# Reading a minibinder's interface with Mediator subunit 7

An arginine stood out at this site, its charge set between a short strand and a hydrophobic stretch of helix. It belonged to the target, a Bradyrhizobium protein annotated as Mediator of RNA polymerase II transcription subunit 7.

Target sequence: MDFQEQDVTDTTVTKEQMLAYVADARRLLAQVQDPIWAITPKQTDEEHLADYEVTLARTRVAFPEMEEKTEMNMVLGEGGIVYAFTGHSPTAADRAKALVGFIRTMPFLLDSLVASLEAKEEHSARVTELLQHNNTQLTENREQRAEIKRLQSRVKWLLELVPGEQMKAVSA

The starting binder had 68 residues and three helices: MTDFEEFLKDHPGKEELIKAAKNLPESFFKYFDDGNDDGDFGFFSEELIKLFKTLWTIFETALKYFRN

Every structure and effect described here was computed, not measured. Each variant was made from the best binder so far, called the template, and compared with it.

## The helical face

The first variant combined Phe7 to Met with Leu51 to Arg. Phe7, in helix 1, had grazed target Ser116, while Leu51, in helix 3, had rested against target Leu28 and Leu29. In the prediction, the pair appeared to compromise binding and was dropped. No reliable pose emerged. A charge among those leucines was a plausible cause, though the arginine was never tested alone.

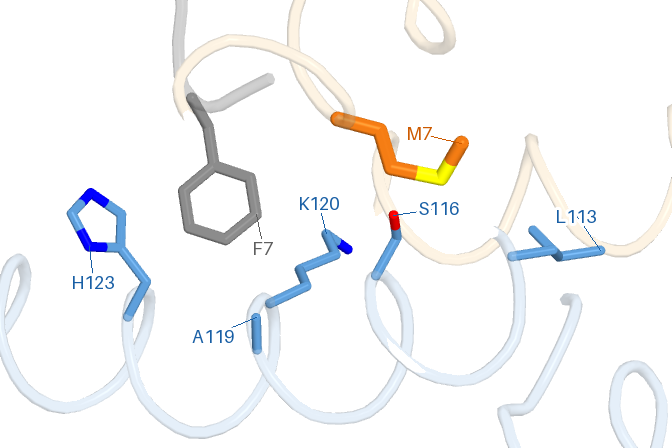
Phe7 to Met, overlaid on the template's pose near target Leu113, Ser116 and Lys120, with the old side chain gray, the new one orange and target residues blue. Here and below, any dashes link polar atoms that lie close in one sampled model; the description keeps to bonds found in a majority of the models.

Next, Phe7 to Ser accompanied Lys50 to Arg, at a helix 3 position touching target Leu28. The complex was expected to form about as readily, so the template stayed. Ser7 made no lasting contact and Arg50 still reached Leu28, suggesting that either long side chain could serve.

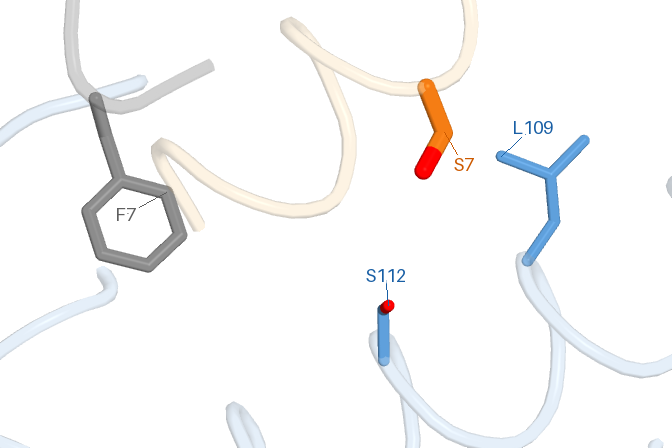
Phe7 to Ser near target Leu109 and Ser112, with the template overlaid on the new pose.

Leu24 to Ala shortened a helix 2 residue lying against target Phe102. Predicted binding was about the same, and the substitution was not kept. Alanine lost the contact, which apparently mattered little.

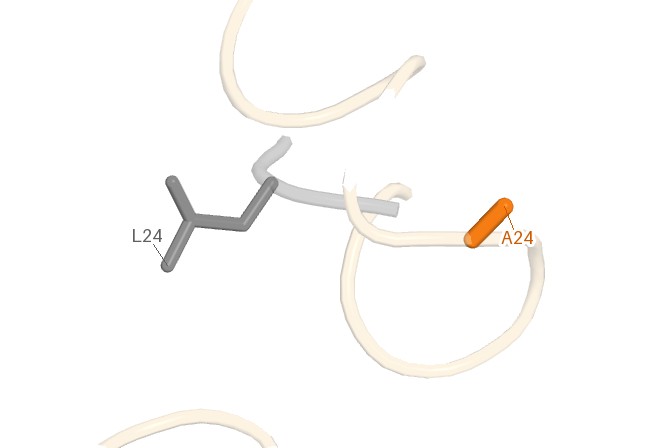
Leu24 to Ala, with the template overlaid on the new pose and no target residue near enough to draw.

Phe32 to Met, also in helix 2, replaced a residue that touched target Arg95, Ala98 and Leu99 and hydrogen-bonded to Arg95 through its backbone. As modelled, it appeared neutral and was set aside. Met32 had no stable partner, and binder Phe28 left target Phe102, so these contacts also seemed dispensable.

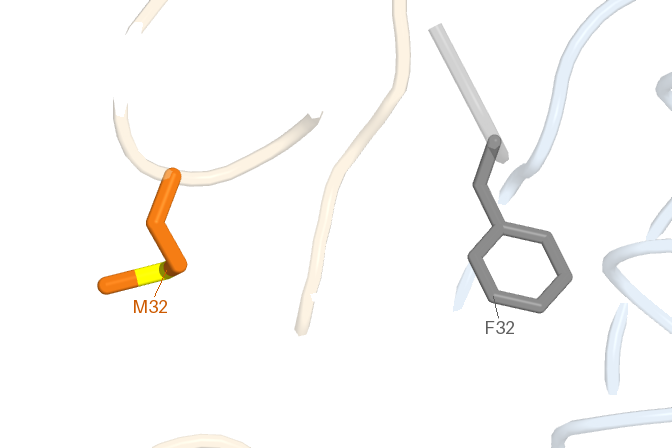
Phe32 to Met, with the template overlaid on the new pose and no target residue within drawing range.

## The C-terminus, the long loop and helix 3

Asn68 to Gln lengthened the binder's terminal residue, which had brushed target Lys120. The complex was predicted to form more readily, and this variant became the template. Gln68 hydrogen-bonded to the backbone of target Val13, and binder Tyr65 gained contact with target Met18. The extra methylene probably gave the amide the reach it needed.

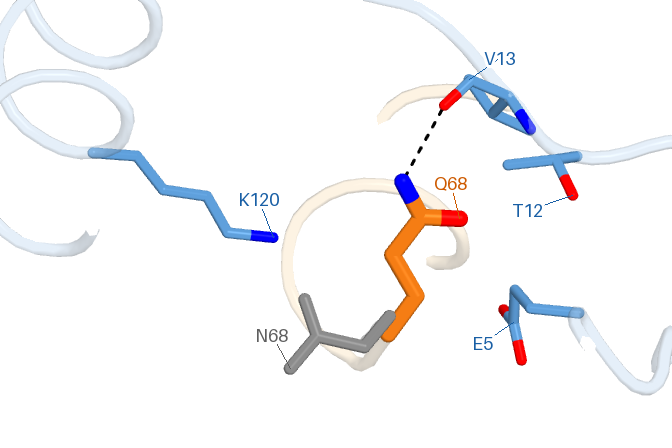
Asn68 to Gln among target Glu5, Thr12, Val13 and Lys120.

Asp37 to Leu removed a charge from the long loop between helices 2 and 3, at a position with no regular target partner. Computed binding was essentially unchanged, and Asp37 stayed. Leucine found no partner either. The pose shifted, bringing binder Leu17 against target Leu109 and binder Leu24 against target Ala98 and Leu99, while binder Phe32 left Leu99.

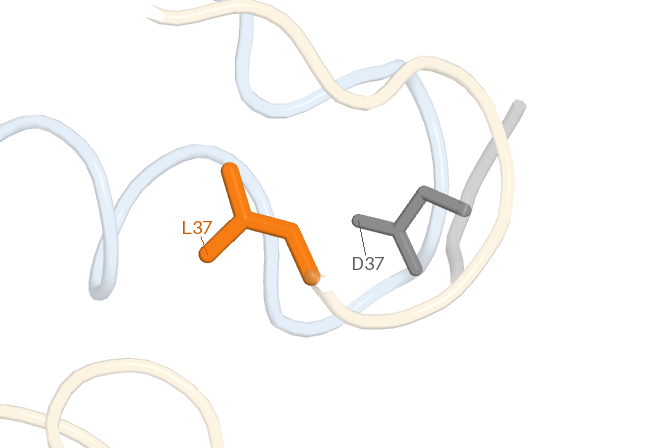
Asp37 to Leu, with the template overlaid on the new pose and no target residue close enough to show.

Lys9 to Tyr came with Thr54 to Ser. Lys9, in helix 1, had made no consistent contact, whereas Thr54, in helix 3, had met target Asp24 and Ala25. In the calculation, the pair appeared to boost binding, and both were carried forward. Tyr9 remained unengaged, and Ser54 only skimmed target Tyr21, Asp24, Ala25 and Leu28. These contacts did not explain the gain.

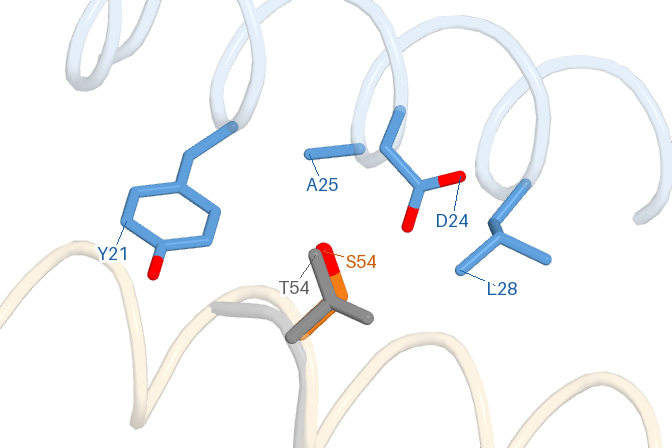
Thr54 to Ser beside target Tyr21, Asp24, Ala25 and Leu28.

Asp37 to Val revisited the unpartnered loop position. The modelled complex formed about as readily, leaving the template unchanged. Val37 stayed free, although binder Asp40 now touched target Gly87 and hydrogen-bonded to the backbones of His88 and Ser89. Position 37 seemed to offer a hydrophobic side chain nothing to grip.

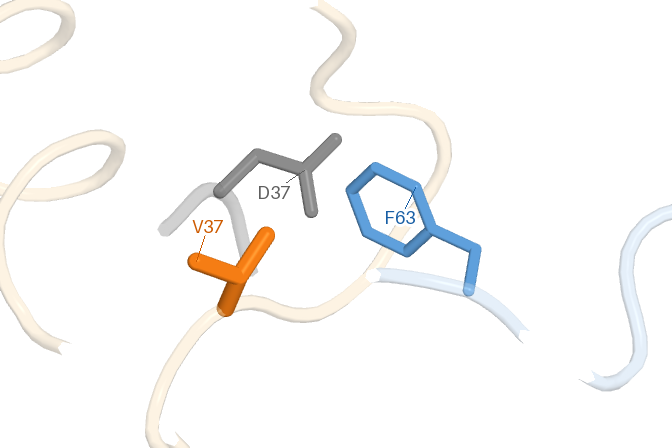
Asp37 to Val near target Phe63, with the template overlaid on the new pose.

Leu17 to Val was paired with Phe41 to Pro. Leu17, in helix 2, had no persistent contact in this template, and Phe41, in the loop, had leaned on target Met72. Predicted binding was much the same, and the pair was not adopted. Val17 reached target Leu109 and Pro41 met target Phe63, perhaps an even trade of nonpolar contacts.

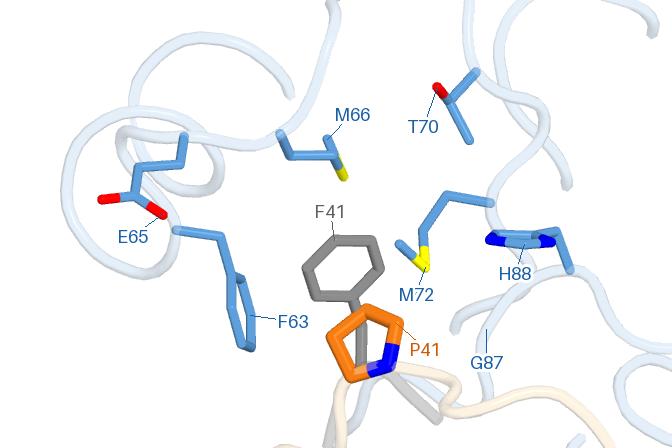
Phe41 to Pro near target Phe63, Glu65 and Met72.

## The aromatic end of helix 3

Tyr65 to Met removed a ring nestled among target Val13, Thr14, Met18, Leu117 and Lys120. In the prediction, it appeared to weaken binding, so tyrosine stayed. Methionine lost Thr14 and Lys120, and binder Lys64 and Gln68 both let go of target Val13, although the binder's loop gained contacts around target Gly87. A broad ring probably bridged this pocket better than a flexible chain.

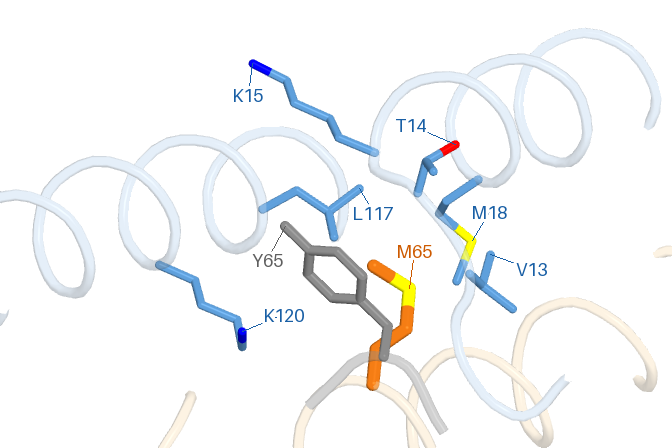
Tyr65 to Met among target Val13, Thr14, Lys15, Met18, Leu117 and Lys120.

Leu51 to Ala and Phe66 to Leu shrank two side chains together. Leu51 had contacted target Leu28 and Leu29, and Phe66 had covered target Leu113, Ser116, Leu117 and Lys120. The complex was expected to form far less readily, and the variant was discarded. Ala51 kept only Leu28 and Leu66 scarcely reached Lys120, while binder Glu47 picked up target Gln31. Lost hydrophobic packing was the likely cost, but its division between the sites was unknown.

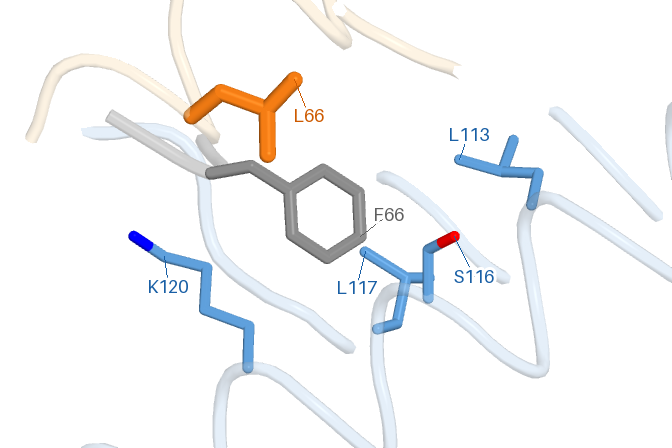
Phe66 to Leu beside target Leu113, Ser116, Leu117 and Lys120.

## The loop along the target's strand

Asp40 to Asn and Gly42 to Met altered two loop residues that had no firm contacts in the template. Modelled binding was about the same, and neither was retained. Asn40 hydrogen-bonded to target Ser89 and Met42 lay against target Thr86, a reminder that added contacts need not improve a design.

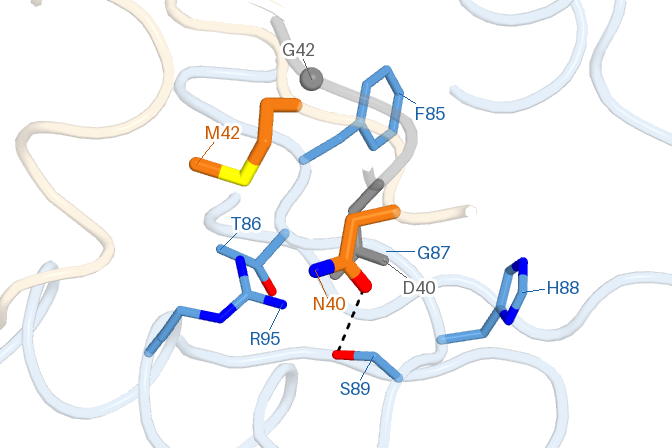
Asp40 to Asn and Gly42 to Met near target Thr86, Ser89 and Arg95.

Asp40 to Leu then came with Ser45 to Leu. Unlike the unattached Asp40, Ser45 had sat against target Tyr83, hydrogen-bonding to its backbone through both main chain and hydroxyl. As computed, the pair appeared to compromise binding severely and was rejected. There was no trustworthy pose to inspect. Replacing the hydroxyl with bulk may have disrupted the strand pairing, though Leu40 could have contributed.

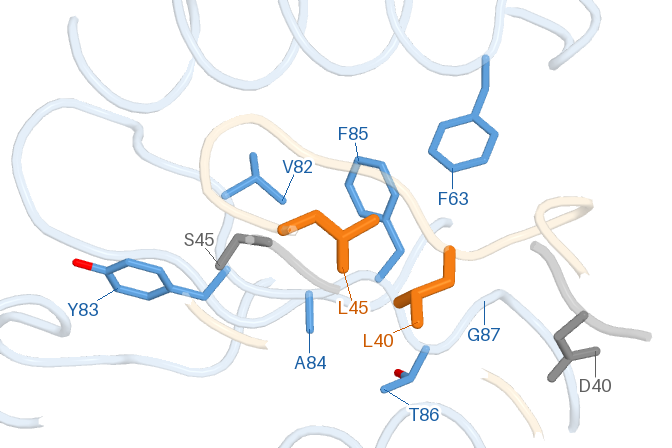
Asp40 to Leu and Ser45 to Leu, overlaid on the template's pose near target Phe63 and Val82 through Gly87.

## Across the helices and their flanking loops

Leu8 to Val, Lys14 to Leu and Ile58 to Thr arrived together. The first two, in helices 1 and 2, had lacked stable contacts, while Ile58, in helix 3, had pressed against target Tyr21 and Val22. The complex was predicted to form more readily, and all three entered the template.

Thr58 kept both neighbours and added a hydrogen bond to the Tyr21 backbone. Leu14 brushed target Leu109 and Ser116, and Val8 remained free. The pose shifted: binder Pro25, Phe28 and Phe29 met target Phe102, Ala98 and Phe3, respectively, while binder Tyr65 left target Met18. Threonine's combination of branched shape and hydroxyl may have helped, but no substitution was isolated.

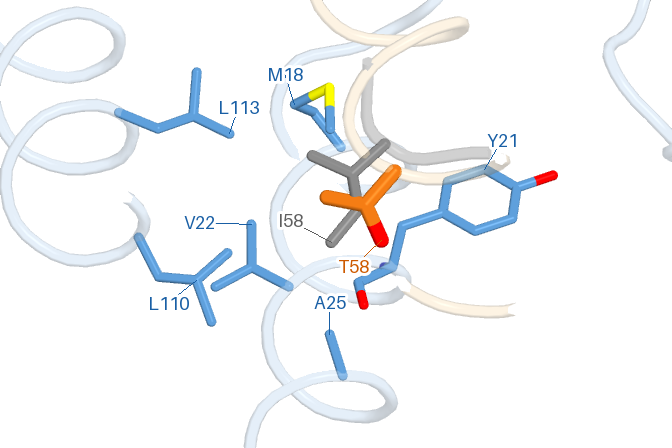
Ile58 to Thr near target Met18, Tyr21, Val22 and Ala25.

Another variant combined Asp40 to Ala, Phe66 to Val and Gln68 to Ile. In the new template, Asp40 had hydrogen-bonded to target His88 and Ser89 and formed a salt bridge with Arg95. Phe66 had occupied its usual patch, and Gln68 had touched target Thr12 and bonded to Val13. Predicted binding was far weaker, so the template stood. In a shifted pose, Ala40 and Ile68 lost their partners and Val66 merely grazed target Lys120. Helix 2 also lost target Met1, Phe3 and Leu109, though binder Phe32 gained contact with Leu99. Loosening several attachments at once probably explained the drop.

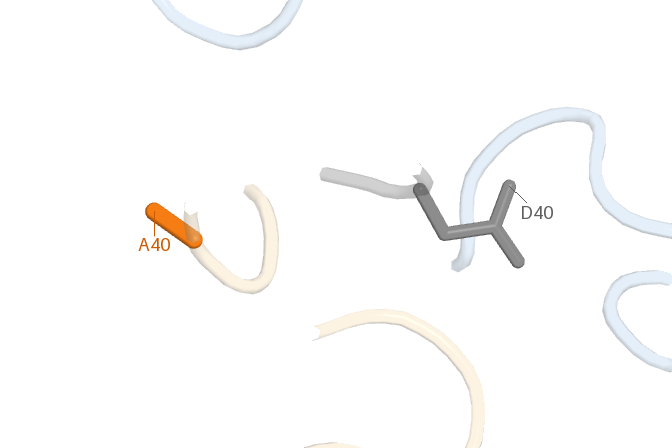
Asp40 to Ala, with the template overlaid on the new pose and no target residue near enough to draw.

Leu17 to Val returned alongside Tyr65 to Trp. Leu17 now touched target Leu109. Tyr65 had contacted target Val13, Thr14, Lys15, Leu117 and Lys120, its backbone hydrogen-bonding to Lys120. In the prediction, the pair appeared to boost binding and was kept. Both residues preserved those contacts, while binder Thr57 gained target Gln6 and binder Phe66 lost target Leu117 and Lys120. The larger indole may have filled the pocket more fully, although Val17 could have shared the credit.

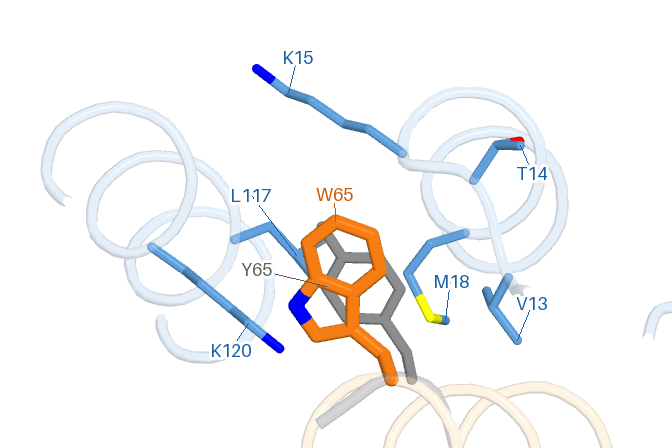
Tyr65 to Trp among target Val13, Thr14, Lys15, Met18, Leu117 and Lys120.

## The whole interface

That variant was the best overall, with a confidently modelled interface and far better predicted binding than the start. It carried Leu8 to Val, Lys9 to Tyr, Lys14 to Leu, Leu17 to Val, Thr54 to Ser, Ile58 to Thr, Tyr65 to Trp and Asn68 to Gln.

Final sequence: MTDFEEFVYDHPGLEEVIKAAKNLPESFFKYFDDGNDDGDFGFFSEELIKLFKSLWTTFETALKWFRQ

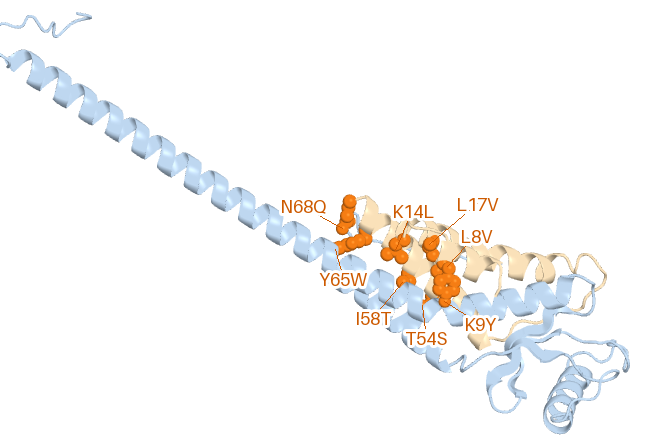
The final complex, with the target pale blue, the binder pale orange and side chains that differ from the start as orange spheres.

The predictions favored a binder anchored along helix 3, with a large aromatic at 65 and, just beyond the helix, a glutamine at 68 that could reach the target backbone. On the less direct evidence of combined substitutions, they also favored leucine at 51, phenylalanine at 66 and small hydroxyl-bearing residues at 54 and 58. In the preferred loop, Phe43 and Ser45 paired with the target's strand, and Asp40 faced target Arg95. Binder positions 7, 24, 32 and 37 tolerated change in the templates tested.

The changes to avoid, by these predictions, were removing the ring at 65 and combinations that charged or shrank 51, shrank 66, or put bulk at 45.